Q: The target is a saccharopine dehydrogenase NADP-binding domain-containing protein from Vagococcus fluvialis, with this sequence: MKNKLLIIGGHGAVGSIILKDLIRKGIPESKIVIAGRNKEKMAAFIKKEKLAIDYLTLDIHQPVDKEVLKDIRMILMCIDQVGTEFVSELINLKIDYVDIYS

The starting design is an 82-residue minibinder: MKAFEIKIVLSGGKEYTIYFPPNDDPKDDSEFLKDFYFEILEVIVEYAFRRINSGDSEESEKELERLLEALQKKYEEYLKKR

Backbone model:
Amino acid sequence: MKNKLLIIGGHGAVGSIILKDLIRKGIPESKIVIAGRNKEKMAAFIKKEKLAIDYLTLDIHQPVDKEVLKDIRMILMCIDQVGTEFVSELINLKIDYVDIYS
Amino acid sequence: MKAFEIKIVLSGGKEYTIYFPPNDDPKDDSEFLKDFYFEILEVIVEYAFRRINSGDSEESEKELERLLEALQKKYEEYLKKR
């Protein structure tokens, strides 16, 4: 069942603000996943913030693995480089997508 | 502040892009711009919250579009006044 929010760059400046606000509003942490290229930084962020969220290693400039995204309902893009190929793949997977350029 | 945009692609294929024109005045009040940026983030946070916890996406989508358009108008009016 697609019921999770993926925050790409969720450990960064913008992404962490969004993530913490969502948790404060009462979203279950089990429904949030963050993504990025550096698993050590994400793991350290999660530990520092004392969160019970998942993370996954993802490079948006590479083809997306459909199994990685199977439970994802919506993606928030919180890093400043996005190719149109990534968005096209999300449409095919019927995943909502929001991108904020900074 | 440079021009920026918010791009939204919904699972039904519907696509929105909300464009915020550049602010060329280097003496501009950064407090409005900082507050405005957080208003945008709060709209996105509220949409994400409803989408993940709600079974009805149509109402949430309409509200998101309405709020983003209101923010765009607010920003354009701010640029006119100074």
């Amino acid at each position: 069942m697609k019921n999770k929010l993926l925050i790409i760059g969720g450990h960064g400046a913008v992404g962490s603000i969004i993530l913490k606000d969502l948790i404060r509003k009462g979203i279950p942490e089990s429904k949030i996943v963050i993504a990025g290229r550096n698993k050590e930084k994400m793991a350290a962020f999660i530990k520092k913030e004392k969160l019970a969220i998942d993370y996954l290693t993802l490079d948006i400039h590479q083809p997306v693995d459909k199994e990685v995204l199977k439970d994802i309902r919506m993606i928030l893009m919180c890093i400043d480089q996005v190719g149109t190929e990534f968005v096209s793949e999300l449409i095919n997977l019927k995943i909502d997508y929001v991108d904020i350029y900074s | 502040m440079k021009a920026f945009e918010i791009k939204i692609v919904l699972s039904g294929g519907k696509e929105y892009t909300i464009y915020f024109p550049p602010n060329d005045d280097p003496k501009d009040d950064s407090e409005f711009l900082k507050d405005f940026y957080f208003e945008i983030l709060e709209v996105i946070v509220e949409y994400a919250f409803r989408r993940i916890n709600s079974g009805d996406s149509e109402e949430s989508e309409k509200e998101l579009e309405r709020l983003l358009e209101a923010l765009q108008k607010k920003y354009e009016e701010y640029l006119k006044k100074r």

Where do they meet?

A: The binder's first strand pairs with the target strand carrying Y97 and D99. Its first helix covers a hydrophobic patch that includes target L22, M74 and V98, bordered by the charged D21, K25, R73 and D96. Every structure and binding effect described here is computed, not measured.

Q: What does the binder mutation V9I do?

A: V9 pairs backbones with target Y97 and rests against V87 and I91. The mutation is predicted to be tolerated, with no gain. Isoleucine keeps those contacts, so its extra methyl group apparently adds little. The baseline, the best design so far, changes only when a candidate improves on it.

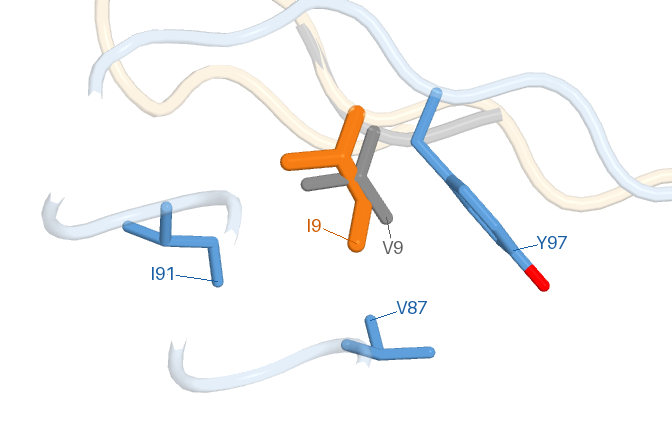
V9I beside target V87, I91 and Y97, with the old side chain gray, the new one orange and target residues blue. In every panel, a dashed line is a polar contact in that particular model; the text goes by what most predictions agree on, which may be fewer bonds.

Q: What about I44V+I52E, in the first helix?

A: I44 touches target V98 and I100, while I52 nestles among target N3, K4, L5, I27, K31 and R73. Predicted affinity falls sharply. The binder shifts, leaving V44 against target M74 and E52 against only N3. Lost hydrophobic packing is a likely cause, though neither mutation is isolated.

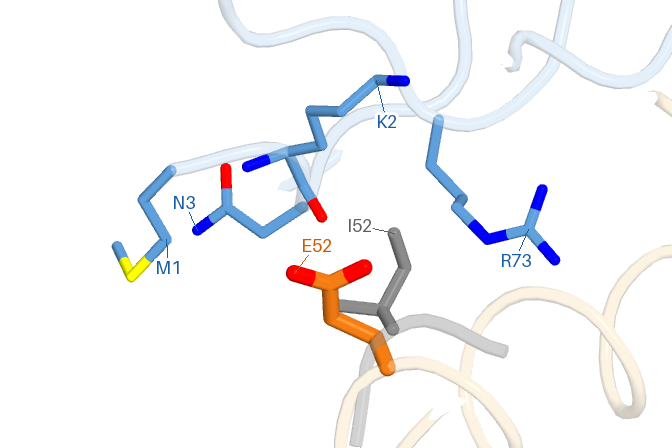
I52E near target M1, K2, N3 and R73, with the old binder laid onto the new pose.

Q: And K7N+A48I?

A: K7 pairs backbones with target D99, and A48 touches target M74. Predicted affinity holds level. N7 adds hydrogen bonds to D99, and I48 reaches target L5, L22 and L76 as well. The contacts do not explain why this brings no gain.

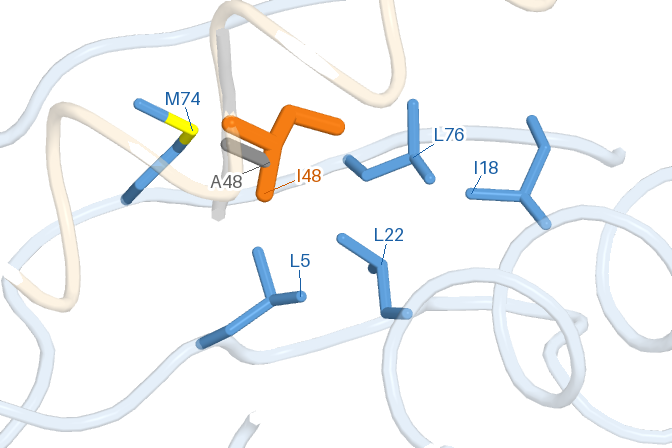
A48I among target L5, I18, L22, M74 and L76.

Q: How does K7L fare?

A: The baseline still has K7, holding target D99 through its backbone. Leucine is expected neither to help nor to hurt. That hydrogen bond survives, as it needs no particular side chain.

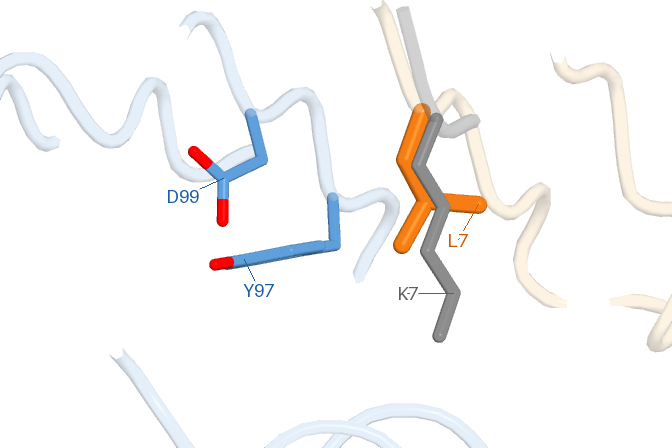
K7L beside target Y97 and D99.

Q: And K7V?

A: This replaces the same lysine opposite target D99, and is predicted to be tolerated without benefit. The backbone pairing again persists, suggesting that lysine's charge contributes little here.

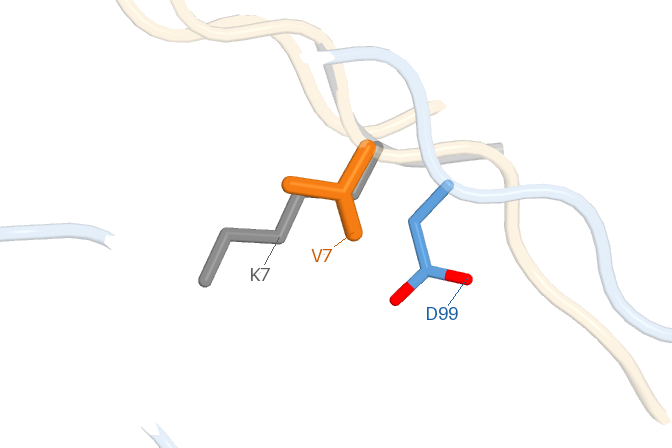
K7V beside target D99.

Q: What happens with I44F+A48E?

A: I44 lies against target V98 and I100, and A48 against target M74. The pair is predicted to be severely damaging. The binder cannot be placed reliably, so its new contacts are unknown. Crowding by phenylalanine or burial of glutamate's charge could be responsible.

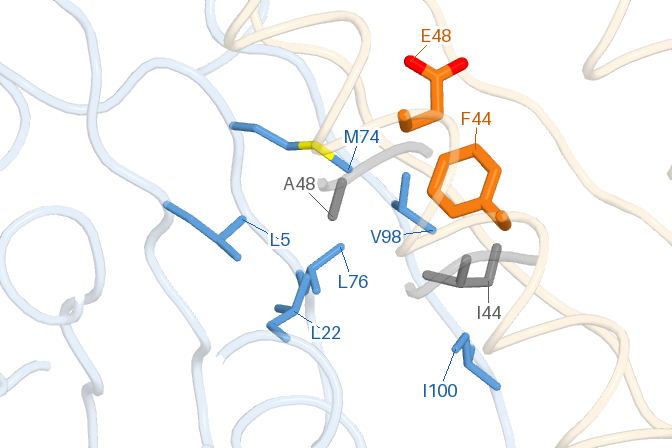
I44F+A48E laid onto the earlier pose, near target L5, L22, M74, L76, V98 and I100.

Q: What about R51M?

A: R51, in the first helix, touches target M74 and forms a salt bridge with D96, but sits near the target's positive R73. Predicted affinity rises, and this candidate becomes the baseline. M51 keeps the M74 contact. Relief from repulsion probably outweighs the lost salt bridge.

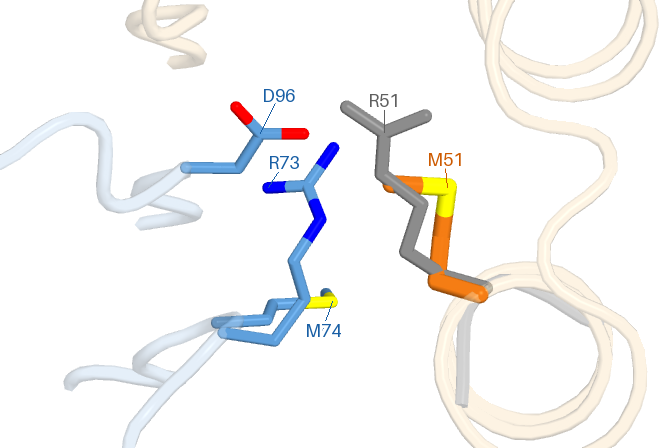
R51M beside target R73, M74 and D96.

Q: What does K7N+L10N do?

A: On the first strand, K7 pairs with target D99 and L10 leans on target D96. The combination is predicted to be advantageous and joins R51M in the baseline. N7 adds hydrogen bonds and packing with D99, while N10 scarcely reaches D96. Polar side chains may suit this acidic edge, but neither earns the credit alone, and K7N brings no gain alongside A48I.

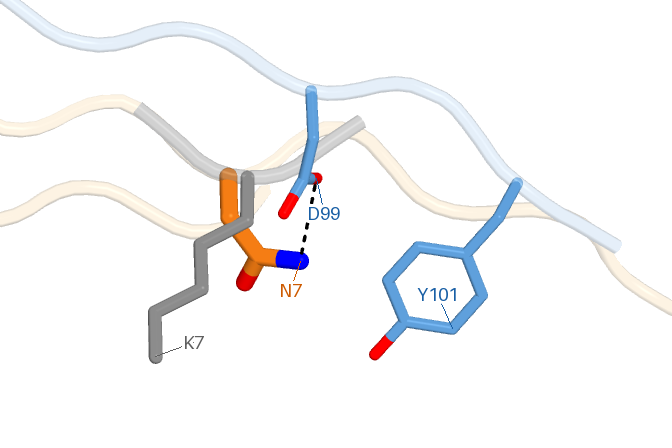
K7N beside target D99 and Y101.

Q: And V9A+V45Y?

A: V9 touches target I91 and Y97, and V45, in the first helix, fits among target I18, D21, L22 and K25. This candidate is expected to hurt. A9 keeps its partners, but Y45 loses I18. Tyrosine may be too bulky, or alanine too small to pack well.

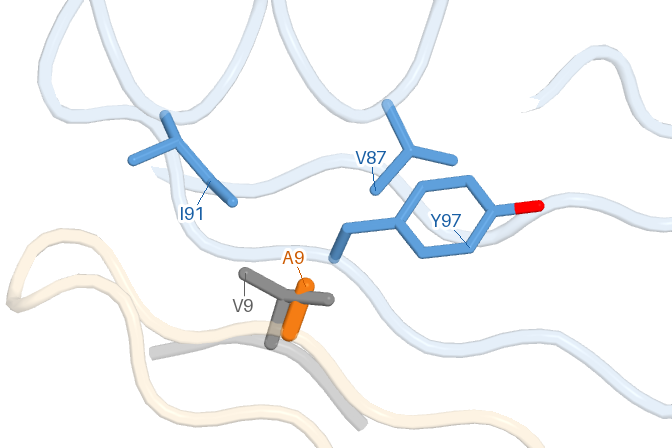
V9A beside target V87, I91 and Y97.

Q: What about S57R, in the second helix?

A: S57 only grazes target R73. Predicted affinity falls. R57 makes a salt bridge with target D96 but brings positive charge near R73, and binder N7 loses some contact with target D99. As at position 51, repulsion may cost more than the bridge returns.

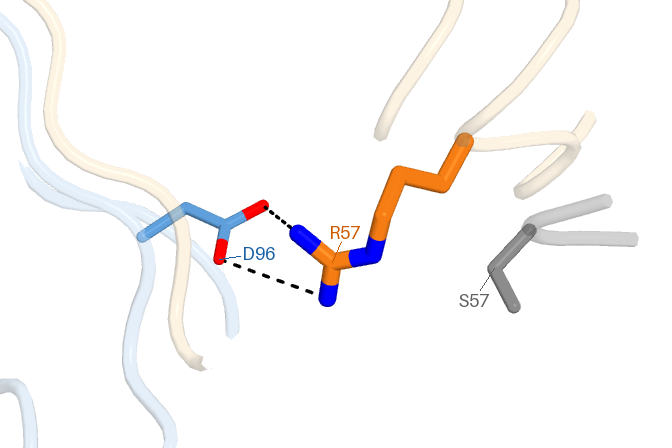
S57R near target D96, with the old binder laid onto the new pose.

Q: How does N10L+S11T fare?

A: N10 has little contact with target D96, while S11, in the following loop, touches target K94 and makes a backbone hydrogen bond with D96. The pair is predicted to be damaging. Both new residues press against D96, but binder N7 loses its extra bonds to target D99, and binder E61 approaches the like-charged D96. Those changes may outweigh the added packing.

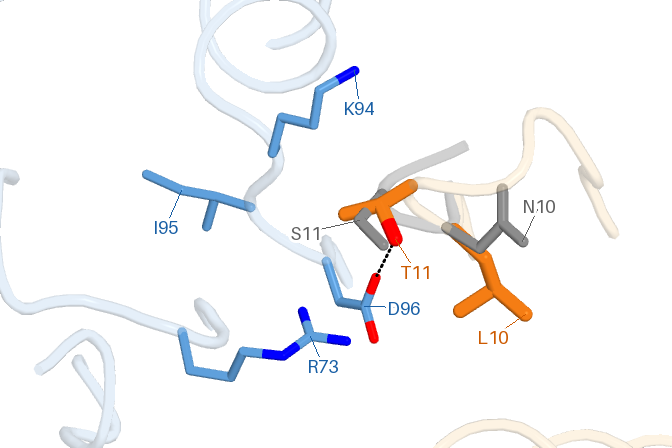
N10L+S11T near target R73, K94, I95 and D96.

Q: And E42R+S60D?

A: E42, in the first helix, just brushes target D21, as S60, in the second, does target R73. These mutations are expected to hurt. Despite the complementary charges, neither new residue finds a lasting partner. Binder Y37 and L41 lose contact with target I100 and V14 respectively, which may contribute.

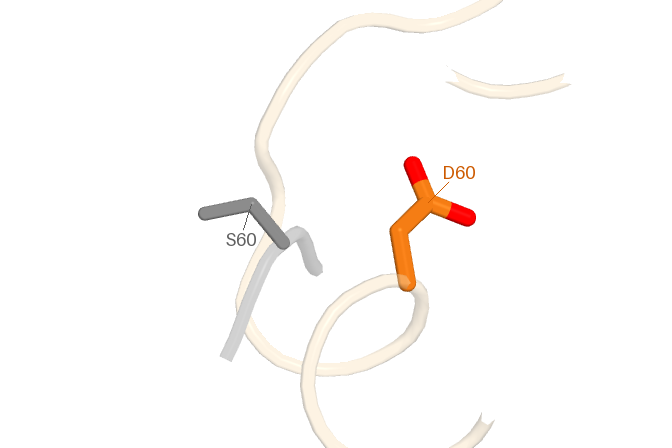
S60D, with the old binder laid onto the new pose and no target residue close enough to draw.

Q: What does S11H do?

A: S11 sits against target K94, with a backbone hydrogen bond to D96. Predicted affinity is essentially unchanged, so serine stays. Histidine adds packing and a hydrogen bond with D96, while binder I44 loses target V98, perhaps an even trade.

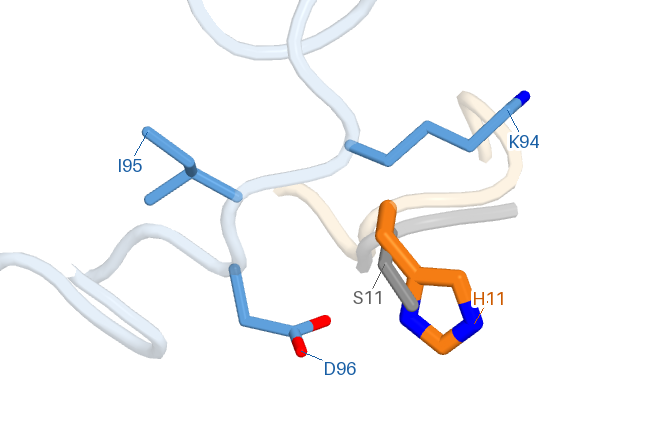
S11H beside target K94, I95 and D96.

Q: What about Y47Q?

A: Y47, in the first helix, covers target M74 and V98. Predicted affinity falls steeply. Q47 hardly reaches M74, and binder Y37 and L41 both lose target I100. The aromatic ring probably supplies a broad packing surface that flexible, polar glutamine cannot replace.

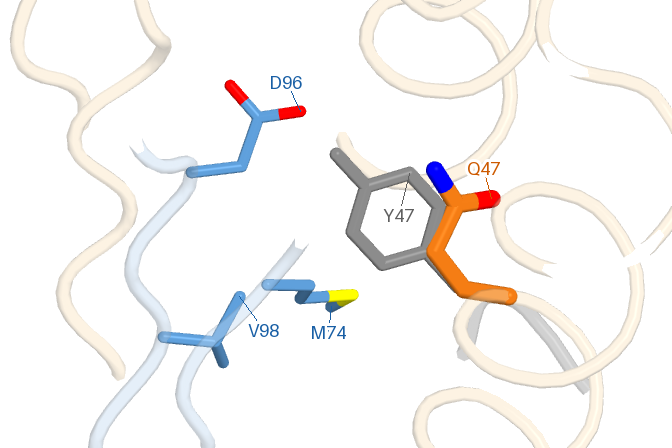
Y47Q beside target M74, D96 and V98.

Q: And E5R?

A: E5, on the first strand, pairs backbones with target Y101 and lies against it. The mutation is expected to help and enters the baseline. R5 keeps those contacts and adds a salt bridge with target D99. Placing a positive charge beside that aspartate is the likely benefit.

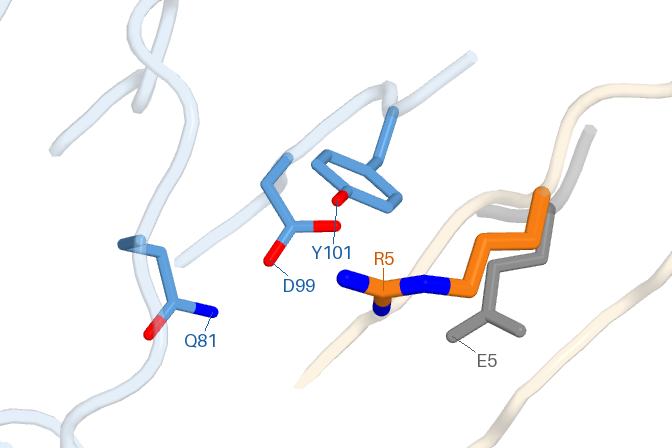
E5R near target Q81, D99 and Y101.

Q: How does N53M fare?

A: N53, in the first helix, makes only glancing contact with target I27. Methionine is predicted to be tolerated, leaving the baseline unchanged. It settles against target I27 and P28, possibly too peripheral a contact to matter.

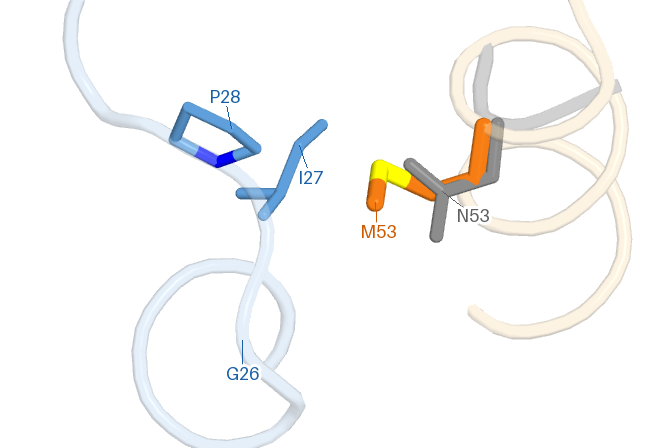
N53M beside target G26, I27 and P28.

Q: What does V9I do on this baseline?

A: V9 now touches target I91 and Y97. Predicted affinity again stays about the same, and valine remains. Isoleucine has identical partners, so either branched side chain seems adequate.

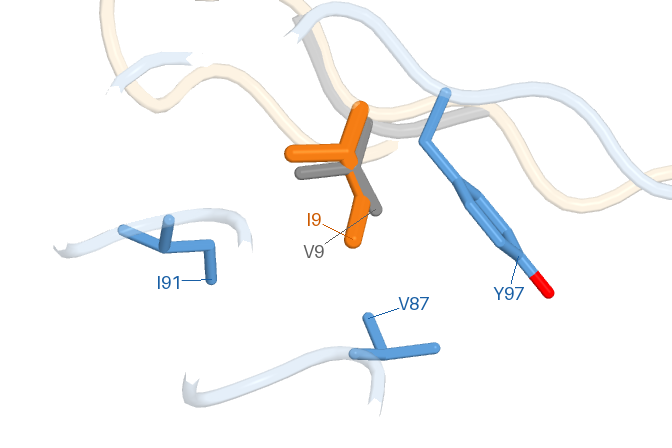
V9I near target V87, I91 and Y97.

Q: And V45E+Y47E?

A: V45 contacts target I18, D21, L22 and K25, and Y47 covers target M74 and V98. The pair is predicted to be strongly damaging. E45 gains a salt bridge with K25 but lies near D21, while E47 approaches target D96. Repulsion from those aspartates and lost packing on I18 and V98 probably act together.

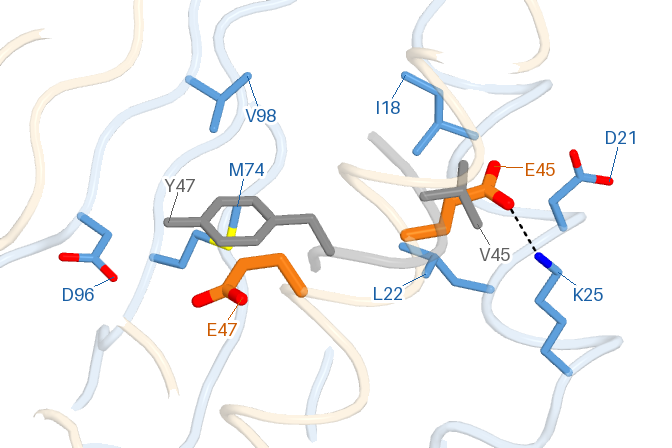
V45E+Y47E among target I18, D21, L22, K25, M74, D96 and V98.

Q: What about F4L+N53Y?

A: F4, on the first strand, rests on target I100 and S102, while N53 skims target I27. Predicted affinity falls. L4 retains only S102, Y53 finds no stable contact, and binder I6 and Y37 also lose I100. Uncovering that isoleucine may be the cost, though the two mutations' effects cannot be separated.

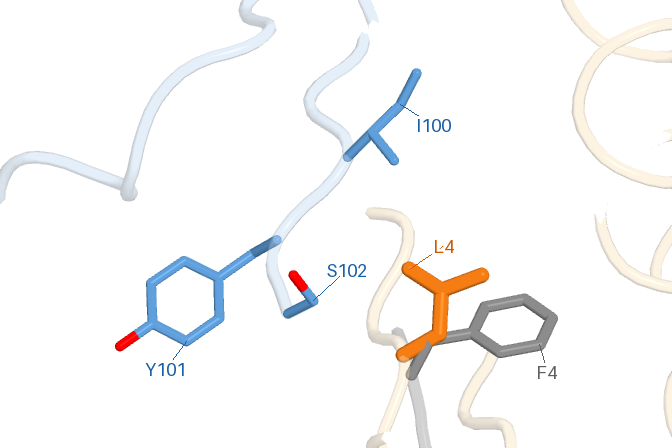
F4L beside target I100, Y101 and S102.

Q: Which design comes out best overall?

A: The one carrying E5R+K7N+L10N+R51M, whose predicted binding is far better than the start's and whose interface is modelled with confidence: MKAFRINIVNSGGKEYTIYFPPNDDPKDDSEFLKDFYFEILEVIVEYAFRMINSGDSEESEKELERLLEALQKKYEEYLKKR

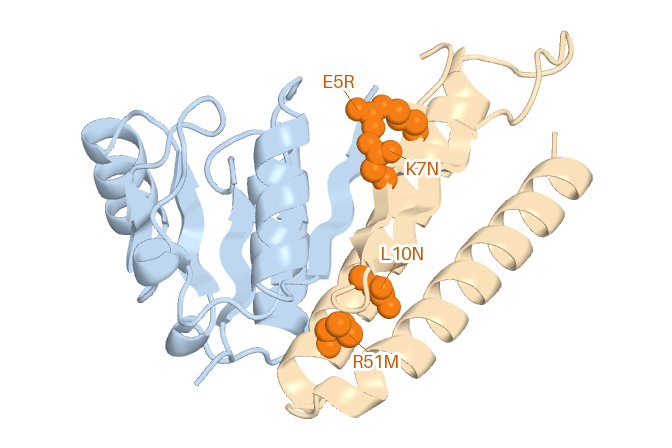
The final complex, with the target pale blue, the binder pale orange and side chains that differ from the start as orange spheres.

Q: What does this target want from a binder?

A: The predictions favor a paired strand beside a hydrophobic helix face. Binder positions 5, 7 and 9 pair backbones with target Y101, D99 and Y97. Arginine suits position 5, valine or isoleucine suits 9, and asparagines at 7 and 10 are favored together, although 7 also accepts leucine or valine. F4 helps cover target I100.

On the helix, the predictions favor tyrosine at 47 and neutral methionine at 51. Aliphatic side chains at 44, 45, 48 and 52 carry much of the remaining packing, though the evidence there comes from paired mutations.

They argue against putting glutamate on that face, replacing the ring at 47 with a flexible polar chain, or placing arginine near target R73, even with a salt bridge to D96. Large aromatics at binder 44 and 45 are also suspect. Added charge is favored where it reaches a partner without meeting a like charge, as binder R5 does with target D99.